Fitting an antibody to a polar site on SHC-transforming protein 1-like

A surface rich in glutamine, glutamate, arginine and lysine is a difficult thing to bind. Its polar groups are already well served by water, so a binder must replace the hydrogen bonds it displaces, match the charges it approaches, and find nonpolar contact where it can. A site of this kind, formed mostly from loops, lay on the vertebrate SHC-transforming protein 1-like, and the binder was an antibody Fv. All structures and changes in binding described here were computed, with each variant judged by a prediction of its interface rather than by experiment.

The target sequence, which may cover only part of the protein, was: MRPFEDALKQQGVSPPLPDRGGGSPTPPGSSSPPPPPATASSSMEEALRRERWYHGKMSRHDAEQLLQEDGDFLVRESMTSRGQYVLTGLQQQHGKHLLLVDPHGVVRTKDRRFDSVSHLIGYHRDNQLPIISAGSELSLKQPVERQT

The starting Fv was: VH: EVQLQESGPSLVKPSQTLSLTCSVTGDSVTSGSWSWIRKFPGNKLEYMGYIDKIGSTYYHPSLKSRISITRDTSKNQYYLQLNSVTTEDTATYYCASRKNSVWGAGTTVTVSS VL: DIVLTQSPATLSVTPGDSVSLSCRASQSVYFALHWYQQKSHESPRLLIKYANERLSGIPSRFSGSGSGTDFTLSINSVETEDFGMYFCQQRETRNITFGGGTKLEIK

Structure prediction before any mutation:
Amino acid sequence: MRPFEDALKQQGVSPPLPDRGGGSPTPPGSSSPPPPPATASSSMEEALRRERWYHGKMSRHDAEQLLQEDGDFLVRESMTSRGQYVLTGLQQQHGKHLLLVDPHGVVRTKDRRFDSVSHLIGYHRDNQLPIISAGSELSLKQPVERQT
Amino acid sequence: EVQLQESGPSLVKPSQTLSLTCSVTGDSVTSGSWSWIRKFPGNKLEYMGYIDKIGSTYYHPSLKSRISITRDTSKNQYYLQLNSVTTEDTATYYCASRKNSVWGAGTTVTVSS
Amino acid sequence: DIVLTQSPATLSVTPGDSVSLSCRASQSVYFALHWYQQKSHESPRLLIKYANERLSGIPSRFSGSGSGTDFTLSINSVETEDFGMYFCQQRETRNITFGGGTKLEIK
């Protein structure tokens, strides 16, 4: 079993019981997971506001309008989901949007955890590594700076 | 194939406004981002600014109080306006795509009384 | 502003020589460093984008390398058509800047 892939694909529904009891509903999960720490989200937002490629809250459509060629990228916060940070870039002239924070509040790619969104972006830029996700491969060649 | 051509005066008096036109062919002026760059005597290049696909502009901070970049979609042109010129604005002016893969031929402007 | 320092200011060579042109940035520009050639009475021509990506139609004797703050344009076996000015440019930041240039001239 691959818990990482399960966590990334779908977590909108409670996990089913183990195989032996998988056919019957479990009692309701009366203990909700604790909310993610507010301090980590707040600190990440403060660090991101210092980054030239961070645009704050921005729609998918507006973000795509800022991209000219493959390798252009920016990071934004989802207009509808606080603390959800989205990498927006082009692949073969198509806009791609990658969530950078998993359902457990961890900044990561499929293969690796990062301390922050800034760390994730810097790591990939320093090493000329694309960010690969299902059906997407984004090169981080040219930051699109927020308007002043 | 995208092509760019500058036009405008070759001589401007100090304190006047320098106005240049870039004619774009082979692409729509709204389909790309477009820049102005100048080269001073002595081979120093300066990126002056650009206008993006949605019409937003960026200007070099040293020029911000005097520069304007605009476009006209019906003529497929974009423009440079530089106010209050001095002899230090004497240069060859180029229009170019924002990523500078396509350049115009350049136009030399002398600022002299 | 990110200052780009090109060296040497002038290279005098014989056709057939191989040369390296240096560009140093005052702070990291990652790979957002581009190289241009400008011959007399011509507009600049983009040779190399993103430190090492040669544009279509640029001869294979041109190559770029480096990242961060230190970049090199190499010309393997200079040809007579290669003489002219060479500029580096950074586009990492919105305030785009050029180096002062290296003149490649015949000895």
């Amino acid at each position: 079993m691959r818990p990482f892939e399960d966590a990334l694909k779908q977590q909108g529904v409670s996990p089913p019981l183990p195989d032996r009891g998988g056919g019957s509903p479990t009692p309701p999960g009366s203990s909700s997971p604790p909310p993610p720490p507010a301090t980590a989200s707040s600190s990440m937002e403060e660090a991101l506001r210092r980054e030239r490629w961070y645009h704050g809250k921005m729609s998918r459509h507006d973000a795509e309008q800022l991209l000219q060629e493959d390798g252009d990228f920016l990071v934004r916060e989802s207009m509808t989901s606080r603390g959800q940070y989205v990498l927006t870039g082009l692949q073969q002239q198509h806009g791609k949007h990658l969530l950078l924070v998993d359902p457990h509040g961890v900044v990561r790619t499929k293969d690796r955890r990062f301390d922050s969104v800034s760390h994730l972006i810097g790591y990939h830029r320093d090493n000329q590594l694309p960010i690969i996700s299902a059906g997407s491969e984004l090169s981080l060649k040219q930051p699109v700076e927020r308007q002043t | 194939e995208v092509q760019l051509q500058e036009s405008g005066p070759s001589l401007v008096k100090p304190s006047q406004t320098l106005s240049l036109t870039c004619s774009v062919t082979g692409d729509s002026v709204t389909s790309g981002s477009w820049s102005w760059i100048r080269k001073f005597p002595g081979n120093k290049l300066e990126y002056m600014g650009y206008i993006d696909k949605i019409g937003s502009t960026y200007y070099h901070p040293s020029l911000k109080s005097r520069i304007s970049i605009t476009r006209d979609t019906s003529k497929n042109q974009y423009y440079l306006q530089l106010n209050s010129v001095t002899t230090e604005d004497t240069a060859t002016y180029y229009c170019a795509s924002r990523k500078n893969s396509v350049w115009g031929a350049g136009t030399t402007v002398t600022v002299s009384s | 502003d990110i200052v780009l320092t090109q060296s040497p200011a002038t290279l005098s060579v014989t056709p057939g020589d191989s040369v390296s042109l240096s560009c140093r940035a005052s702070q990291s520009v990652y790979f957002a460093l581009h190289w241009y050639q400008q011959k007399s009475h011509e507009s600049p021509r983009l040779l190399i984008k993103y430190a090492n990506e040669r544009l279509s139609g640029i001869p294979s004797r041109f190559s770029g390398s480096g990242s961060g703050t230190d970049f090199t344009l190499s010309i393997n076996s200079v040809e007579t058509e290669d003489f002219g000015m060479y500029f580096c440019q950074q586009r990492e930041t919105r305030n785009i800047t050029f180096g002062g240039g290296t003149k490649l001239e015949i000895k």

Antibody residues carry the prefix H: or L: for the heavy or light chain, and target residues carry none. Numbering runs sequentially along each chain, without an antibody numbering scheme.

In the starting model, H:Lys53 hydrogen-bonded to the backbone of Leu67, H:Arg98 bonded to Gln68, and H:Lys99 formed salt bridges with Glu69 and Asp72. The light chain set aromatic rings against Arg125, Asp126, Gln128, Lys141 and Gln142, while its third hypervariable loop, CDR-L3, reached Arg52 and Glu145. Each mutant was made from the best design so far, called the incumbent, and compared with it.

The first mutant, L:R94I, ranked better than the starting design and became the incumbent. In CDR-L3, L:Arg94 had made a salt bridge with Glu145 and hydrogen bonds to the backbone of Glu145 and Arg146. Isoleucine gave these up, kept the main-chain hydrogen bond to Glu145, and lay against Glu145 and Gln147. Nonpolar contact may have compensated for the lost polar bonds in this setting, since an exposed salt bridge is often worth little in water.

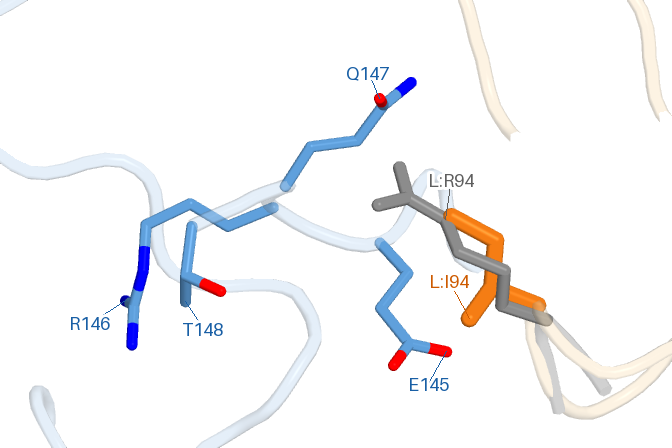
The L:R94I edit beside Glu145, Arg146 and Gln147, with the old side chain in gray, the new one in orange and target residues in blue. Only one of the repeated predictions is pictured each time, with dashes for its possible hydrogen bonds; only those that persist from model to model count as bonds in the text.

With H:S33A, predicted binding was weaker, and the edit was dropped. This CDR-H1 position only grazed Gln68, whether it held serine or alanine. Across the interface, L:Glu92 lost its salt bridge and main-chain hydrogen bond to Arg52. The local contacts did not explain why removing a hydroxyl should have had that effect.

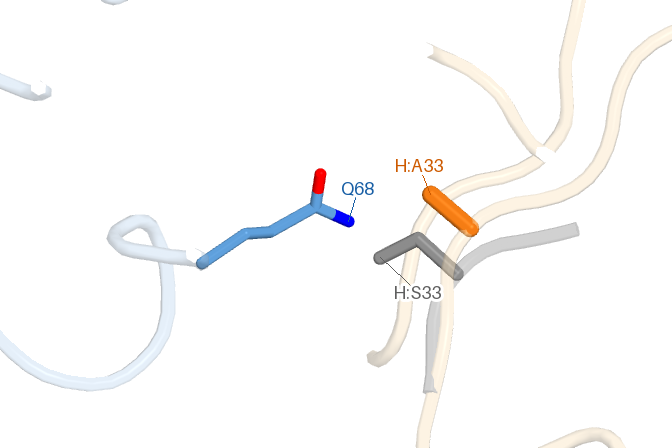
The H:S33A edit near Gln68.

H:D52I and H:S101G, made together, came out ahead in the prediction, and both were carried forward. In CDR-H2, H:Asp52 had made no lasting contact, whereas isoleucine rested against Gln68. Its neighbor H:Lys53 also settled against Gln68 and bonded to it through the main chain. H:Arg98 took over the salt bridge to Glu69 as H:Lys99 lost its ion pairs and L:Tyr50 its bond to Glu69. Position H:101, in CDR-H3, had no steady contact before or after. The isoleucine offered the more direct explanation, but this mutant alone could not separate the two edits.

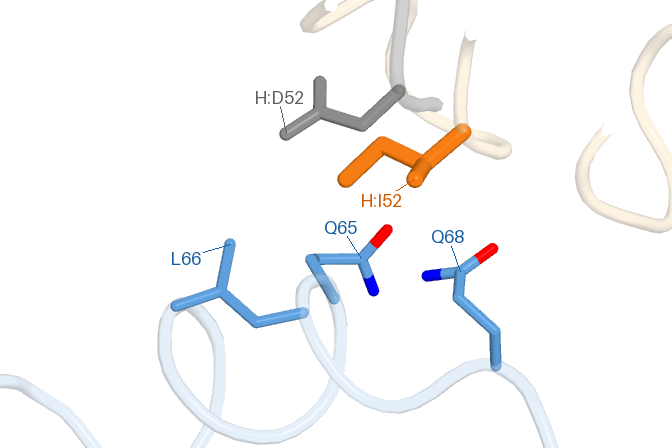
The H:D52I edit beside Gln65, Leu66 and Gln68.

The modelled interaction became much weaker with L:T93D, which was discarded. L:Thr93 had sat in CDR-L3 at the fringe of Arg52 and Glu145, and aspartate placed a negative charge close to the glutamate. L:Arg91 lost its hold on Gln142, and H:Arg98 its salt bridge to Glu69. Repulsion between the carboxylates was the likely cause, a reminder that a residue with little contact can still be constrained by nearby charge.

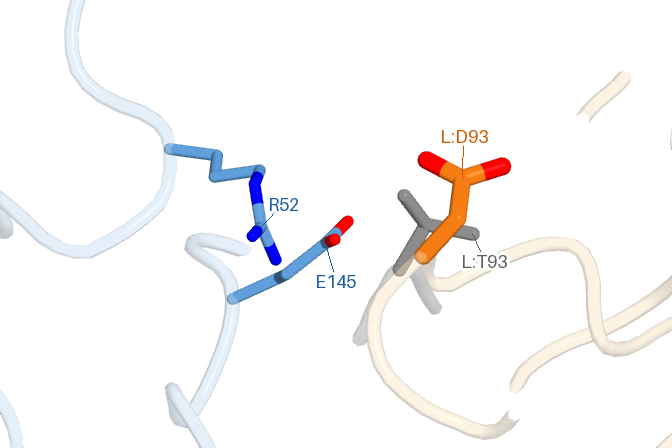
The L:T93D edit near Arg52 and Glu145.

L:F31L left the ranking about the same, so the incumbent kept its phenylalanine. Leucine at this CDR-L1 position lay against Gln128 as the ring had done, although the H:Arg98 salt bridge to Glu69 disappeared. The contact with Gln128 apparently did not require an aromatic side chain.

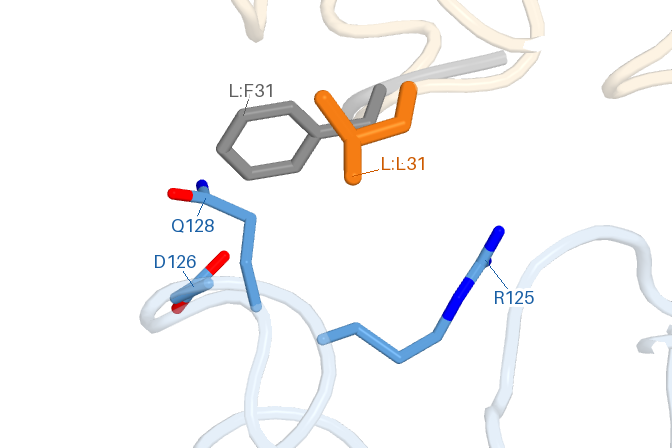
The L:F31L edit beside Gln128, with Arg125 and Asp126 nearby.

H:I52D, which restored the original aspartate while retaining H:Gly101, ranked far worse and was not kept. The contact of H:52 with Gln68 vanished, as did the main-chain bond from H:Lys53. New hydrogen bonds between H:Ser33 and Gln68, and a contact between H:Lys53 and Gln65, did not make up the difference. This reversal isolated the contribution of the isoleucine. A nonpolar side chain probably suited the methylene groups of Gln68 better than a carboxylate, which is costly to strip of water without a partner.

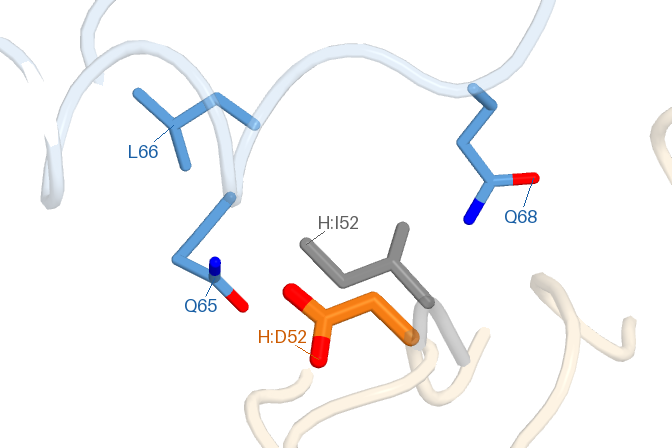
The H:I52D edit beside Gln65, Leu66 and Gln68.

Another reversal, L:I94R, strengthened the modelled interaction and gave a new incumbent. Arginine recovered its hydrogen bonds to the backbone of Glu145 and Arg146, though not its original salt bridge. L:Tyr50 also replaced L:Arg91 as the partner of Gln142. Isoleucine had thus been preferred at L:94 before the heavy-chain edits, and arginine after them. The preference may have depended on how the whole Fv was seated, but the contacts did not settle the matter.

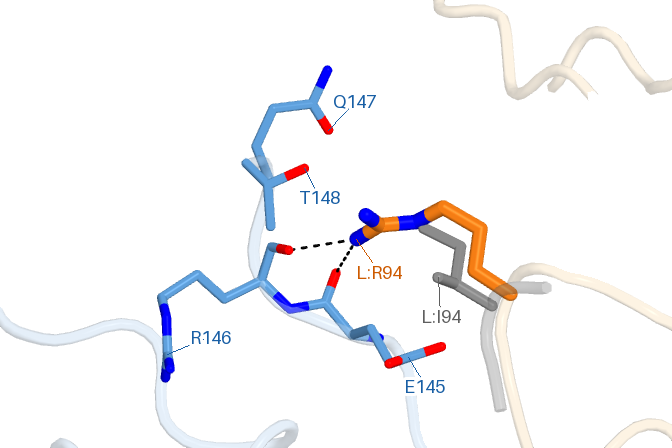
The L:I94R edit beside Glu145, Arg146 and Gln147.

The double mutant L:R91K with L:E92Y fell far behind in the prediction and was rejected. In the incumbent, L:Arg91 paired with Glu69, while L:Glu92 formed salt bridges with Arg52 and Arg125 and touched Pro143. The mutant could not be placed reliably on the target, so its contacts were unknown. Tyrosine removed a charge suited to those arginines, and lysine lacked the broad hydrogen-bonding group of arginine. Either change could have been responsible.

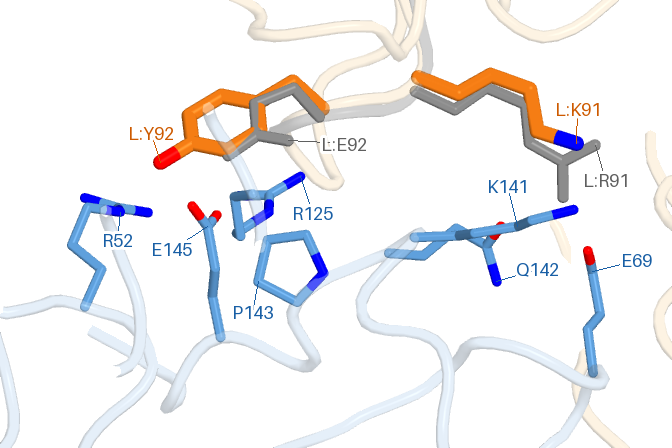
The L:R91K and L:E92Y edits among Arg52, Glu69, Arg125 and Pro143.

For L:Y30V, predicted binding was weaker, and tyrosine stayed. The ring of L:Tyr30, in CDR-L1, had spanned Arg125 and Asp126 on a target helix, but valine reached only Arg125. L:Phe31 picked up contacts with Arg125 and Lys141, while L:Asn52 lost its hydrogen bond to Gln128. The smaller side chain seemed unable to cover enough of the helix.

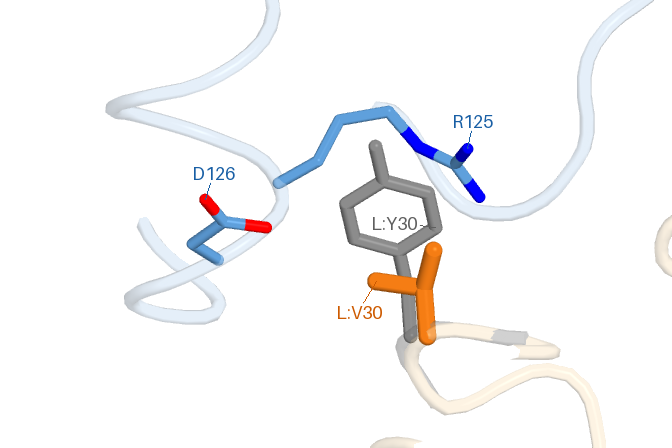
The L:Y30V edit beside Arg125 and Asp126.

Combining H:Y58E with L:Y30G gave a mutant that ranked far worse, and neither edit was retained. H:Tyr58, in CDR-H2, had only brushed Gln147, whereas L:Tyr30 had covered Arg125 and Asp126. No dependable bound arrangement emerged. Harm from removing the L:30 side chain would agree with the valine result, but the new heavy-chain charge could also have contributed.

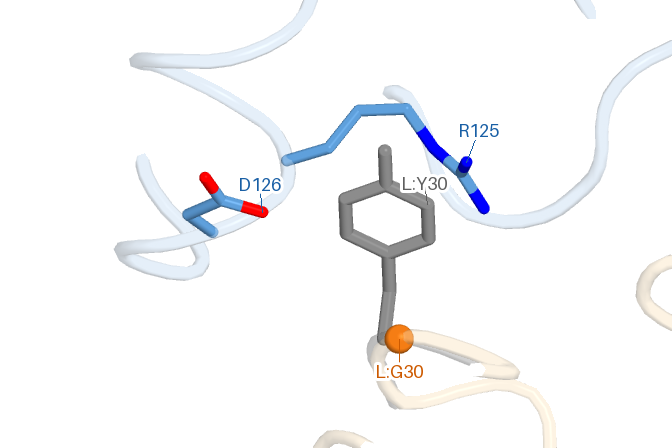
The L:Y30G edit beside Arg125 and Asp126.

H:S33K together with L:Y30K greatly weakened the modelled interaction, leaving the incumbent in place. Locally, both lysines found partners: H:Lys33 lay against Gln68, and L:Lys30 touched Arg125 and formed a salt bridge with Asp126. In CDR-L3, however, L:Arg91 lost Glu69, L:Glu92 lost some contact with Arg52, and L:Arg94 traded its bond to the Glu145 backbone for a salt bridge. The added ion pairs may not have repaid the loss of the ring and these rearrangements, though the two edits could not be judged separately.

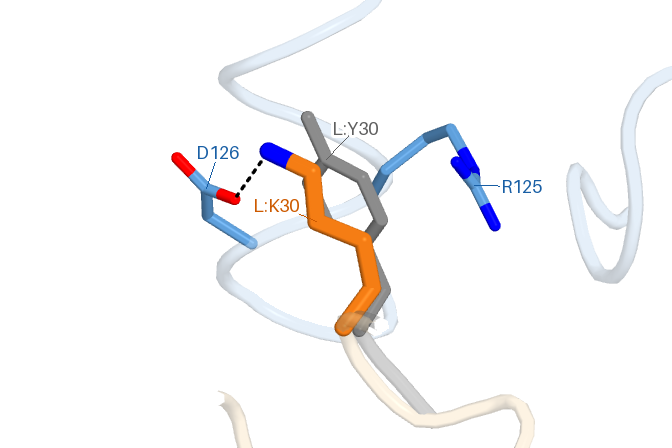
The L:Y30K edit beside Arg125 and Asp126.

Predicted binding was also much weaker when L:F31L was paired with L:Y50I, and the pair was set aside. Leucine again met Gln128. In CDR-L2, isoleucine still touched Lys141 and Gln142 but could not make the tyrosine's hydrogen bond to Gln142. Contacts shifted in both chains, with H:Lys53 losing its bond to Gln68 and L:Ser67 replacing L:Asn52 at Gln128. Because L:F31L had been neutral in an earlier incumbent, the loss of L:Tyr50 was the likelier cause.

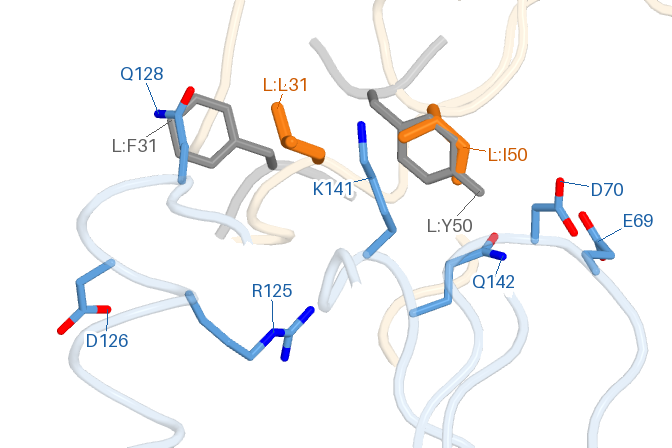
The L:F31L and L:Y50I edits near Gln128, Lys141 and Gln142.

The mutant carrying H:K53Y and L:R94Q came out far behind in the prediction and was not adopted. H:Lys53 had held Gln68 at one side of the site, and L:Arg94 had held Glu145 and Arg146 at another. With both replaced, the model offered no trustworthy placement of the Fv. Two positive charges had been removed from an interface containing several acidic target residues, but the damage could not be assigned to either edit.

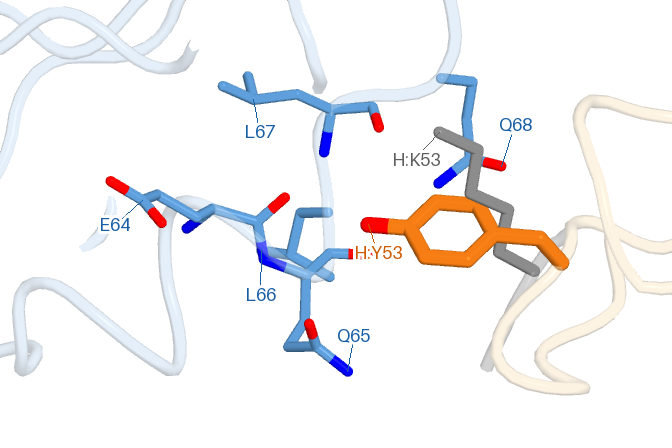
The H:K53Y edit near Gln65, Leu67 and Gln68, with the mutant laid onto the incumbent's pose.

L:Y30G with L:A32S ranked far worse, and the incumbent was unchanged. Glycine made no steady contact where tyrosine had covered Arg125 and Asp126. L:Ala32 had been just within reach of Lys141, and serine in its place hydrogen-bonded to Gln142, as did the main chain of L:Arg91. Meanwhile L:Tyr50 lost Gln142 and L:Asn52 lost Gln128. The new bonds thus came at the expense of existing ones, and the missing ring probably added to the cost, although the edits were not separated.

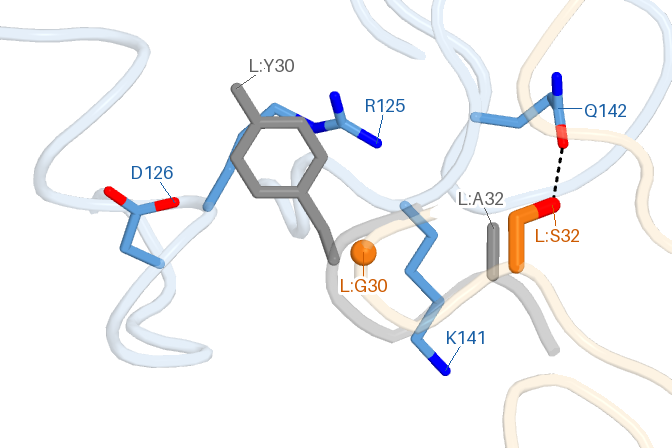
The L:Y30G and L:A32S edits near Arg125, Asp126, Lys141 and Gln142.

The best design overall was the incumbent produced by L:I94R. It differed from the start only by H:D52I and H:S101G, yet it ranked far better, and its interface was predicted with confidence.

Its sequence was: VH: EVQLQESGPSLVKPSQTLSLTCSVTGDSVTSGSWSWIRKFPGNKLEYMGYIIKIGSTYYHPSLKSRISITRDTSKNQYYLQLNSVTTEDTATYYCASRKNGVWGAGTTVTVSS VL: DIVLTQSPATLSVTPGDSVSLSCRASQSVYFALHWYQQKSHESPRLLIKYANERLSGIPSRFSGSGSGTDFTLSINSVETEDFGMYFCQQRETRNITFGGGTKLEIK

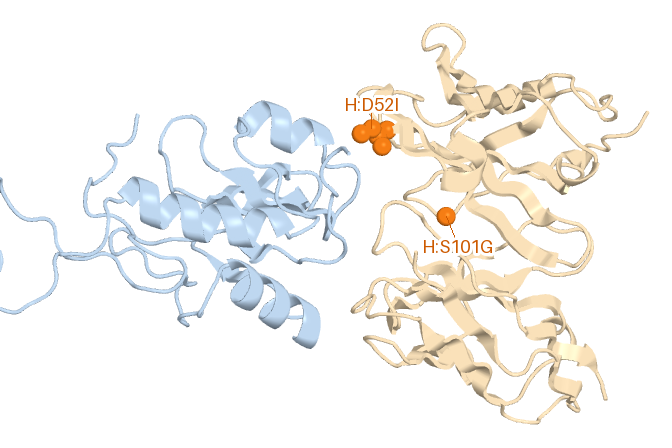
The final complex, with the target in pale blue, the Fv in pale orange and the side chains that differ from the start as orange spheres.

On this target, the predictions favored nonpolar and aromatic cover for polar side chains, surrounded by matched charges. The clearest preferences were for isoleucine over aspartate at H:52, against Gln68, and for a broad tyrosine ring at L:30, across Arg125 and Asp126. Tyrosine also appeared to suit L:50, where it both covered and hydrogen-bonded to Gln142, while L:31 accepted phenylalanine or leucine against Gln128. Arginine at L:94, bonded to the backbone of Glu145 and Arg146, was preferred once the heavy-chain edits were present.

The favored design also set L:Glu92 against Arg52 and Arg125, L:Arg91 and H:Arg98 against Glu69, L:Glu53 against Lys141, and H:Lys53 against Gln68, though none of these was tested alone. The predictions disfavored an acid at H:52 or at L:93 near Glu145, a small side chain at L:30, and alanine in place of H:Ser33. They also gave no reward to mutants that gained a salt bridge or hydrogen bond while giving up an aromatic contact.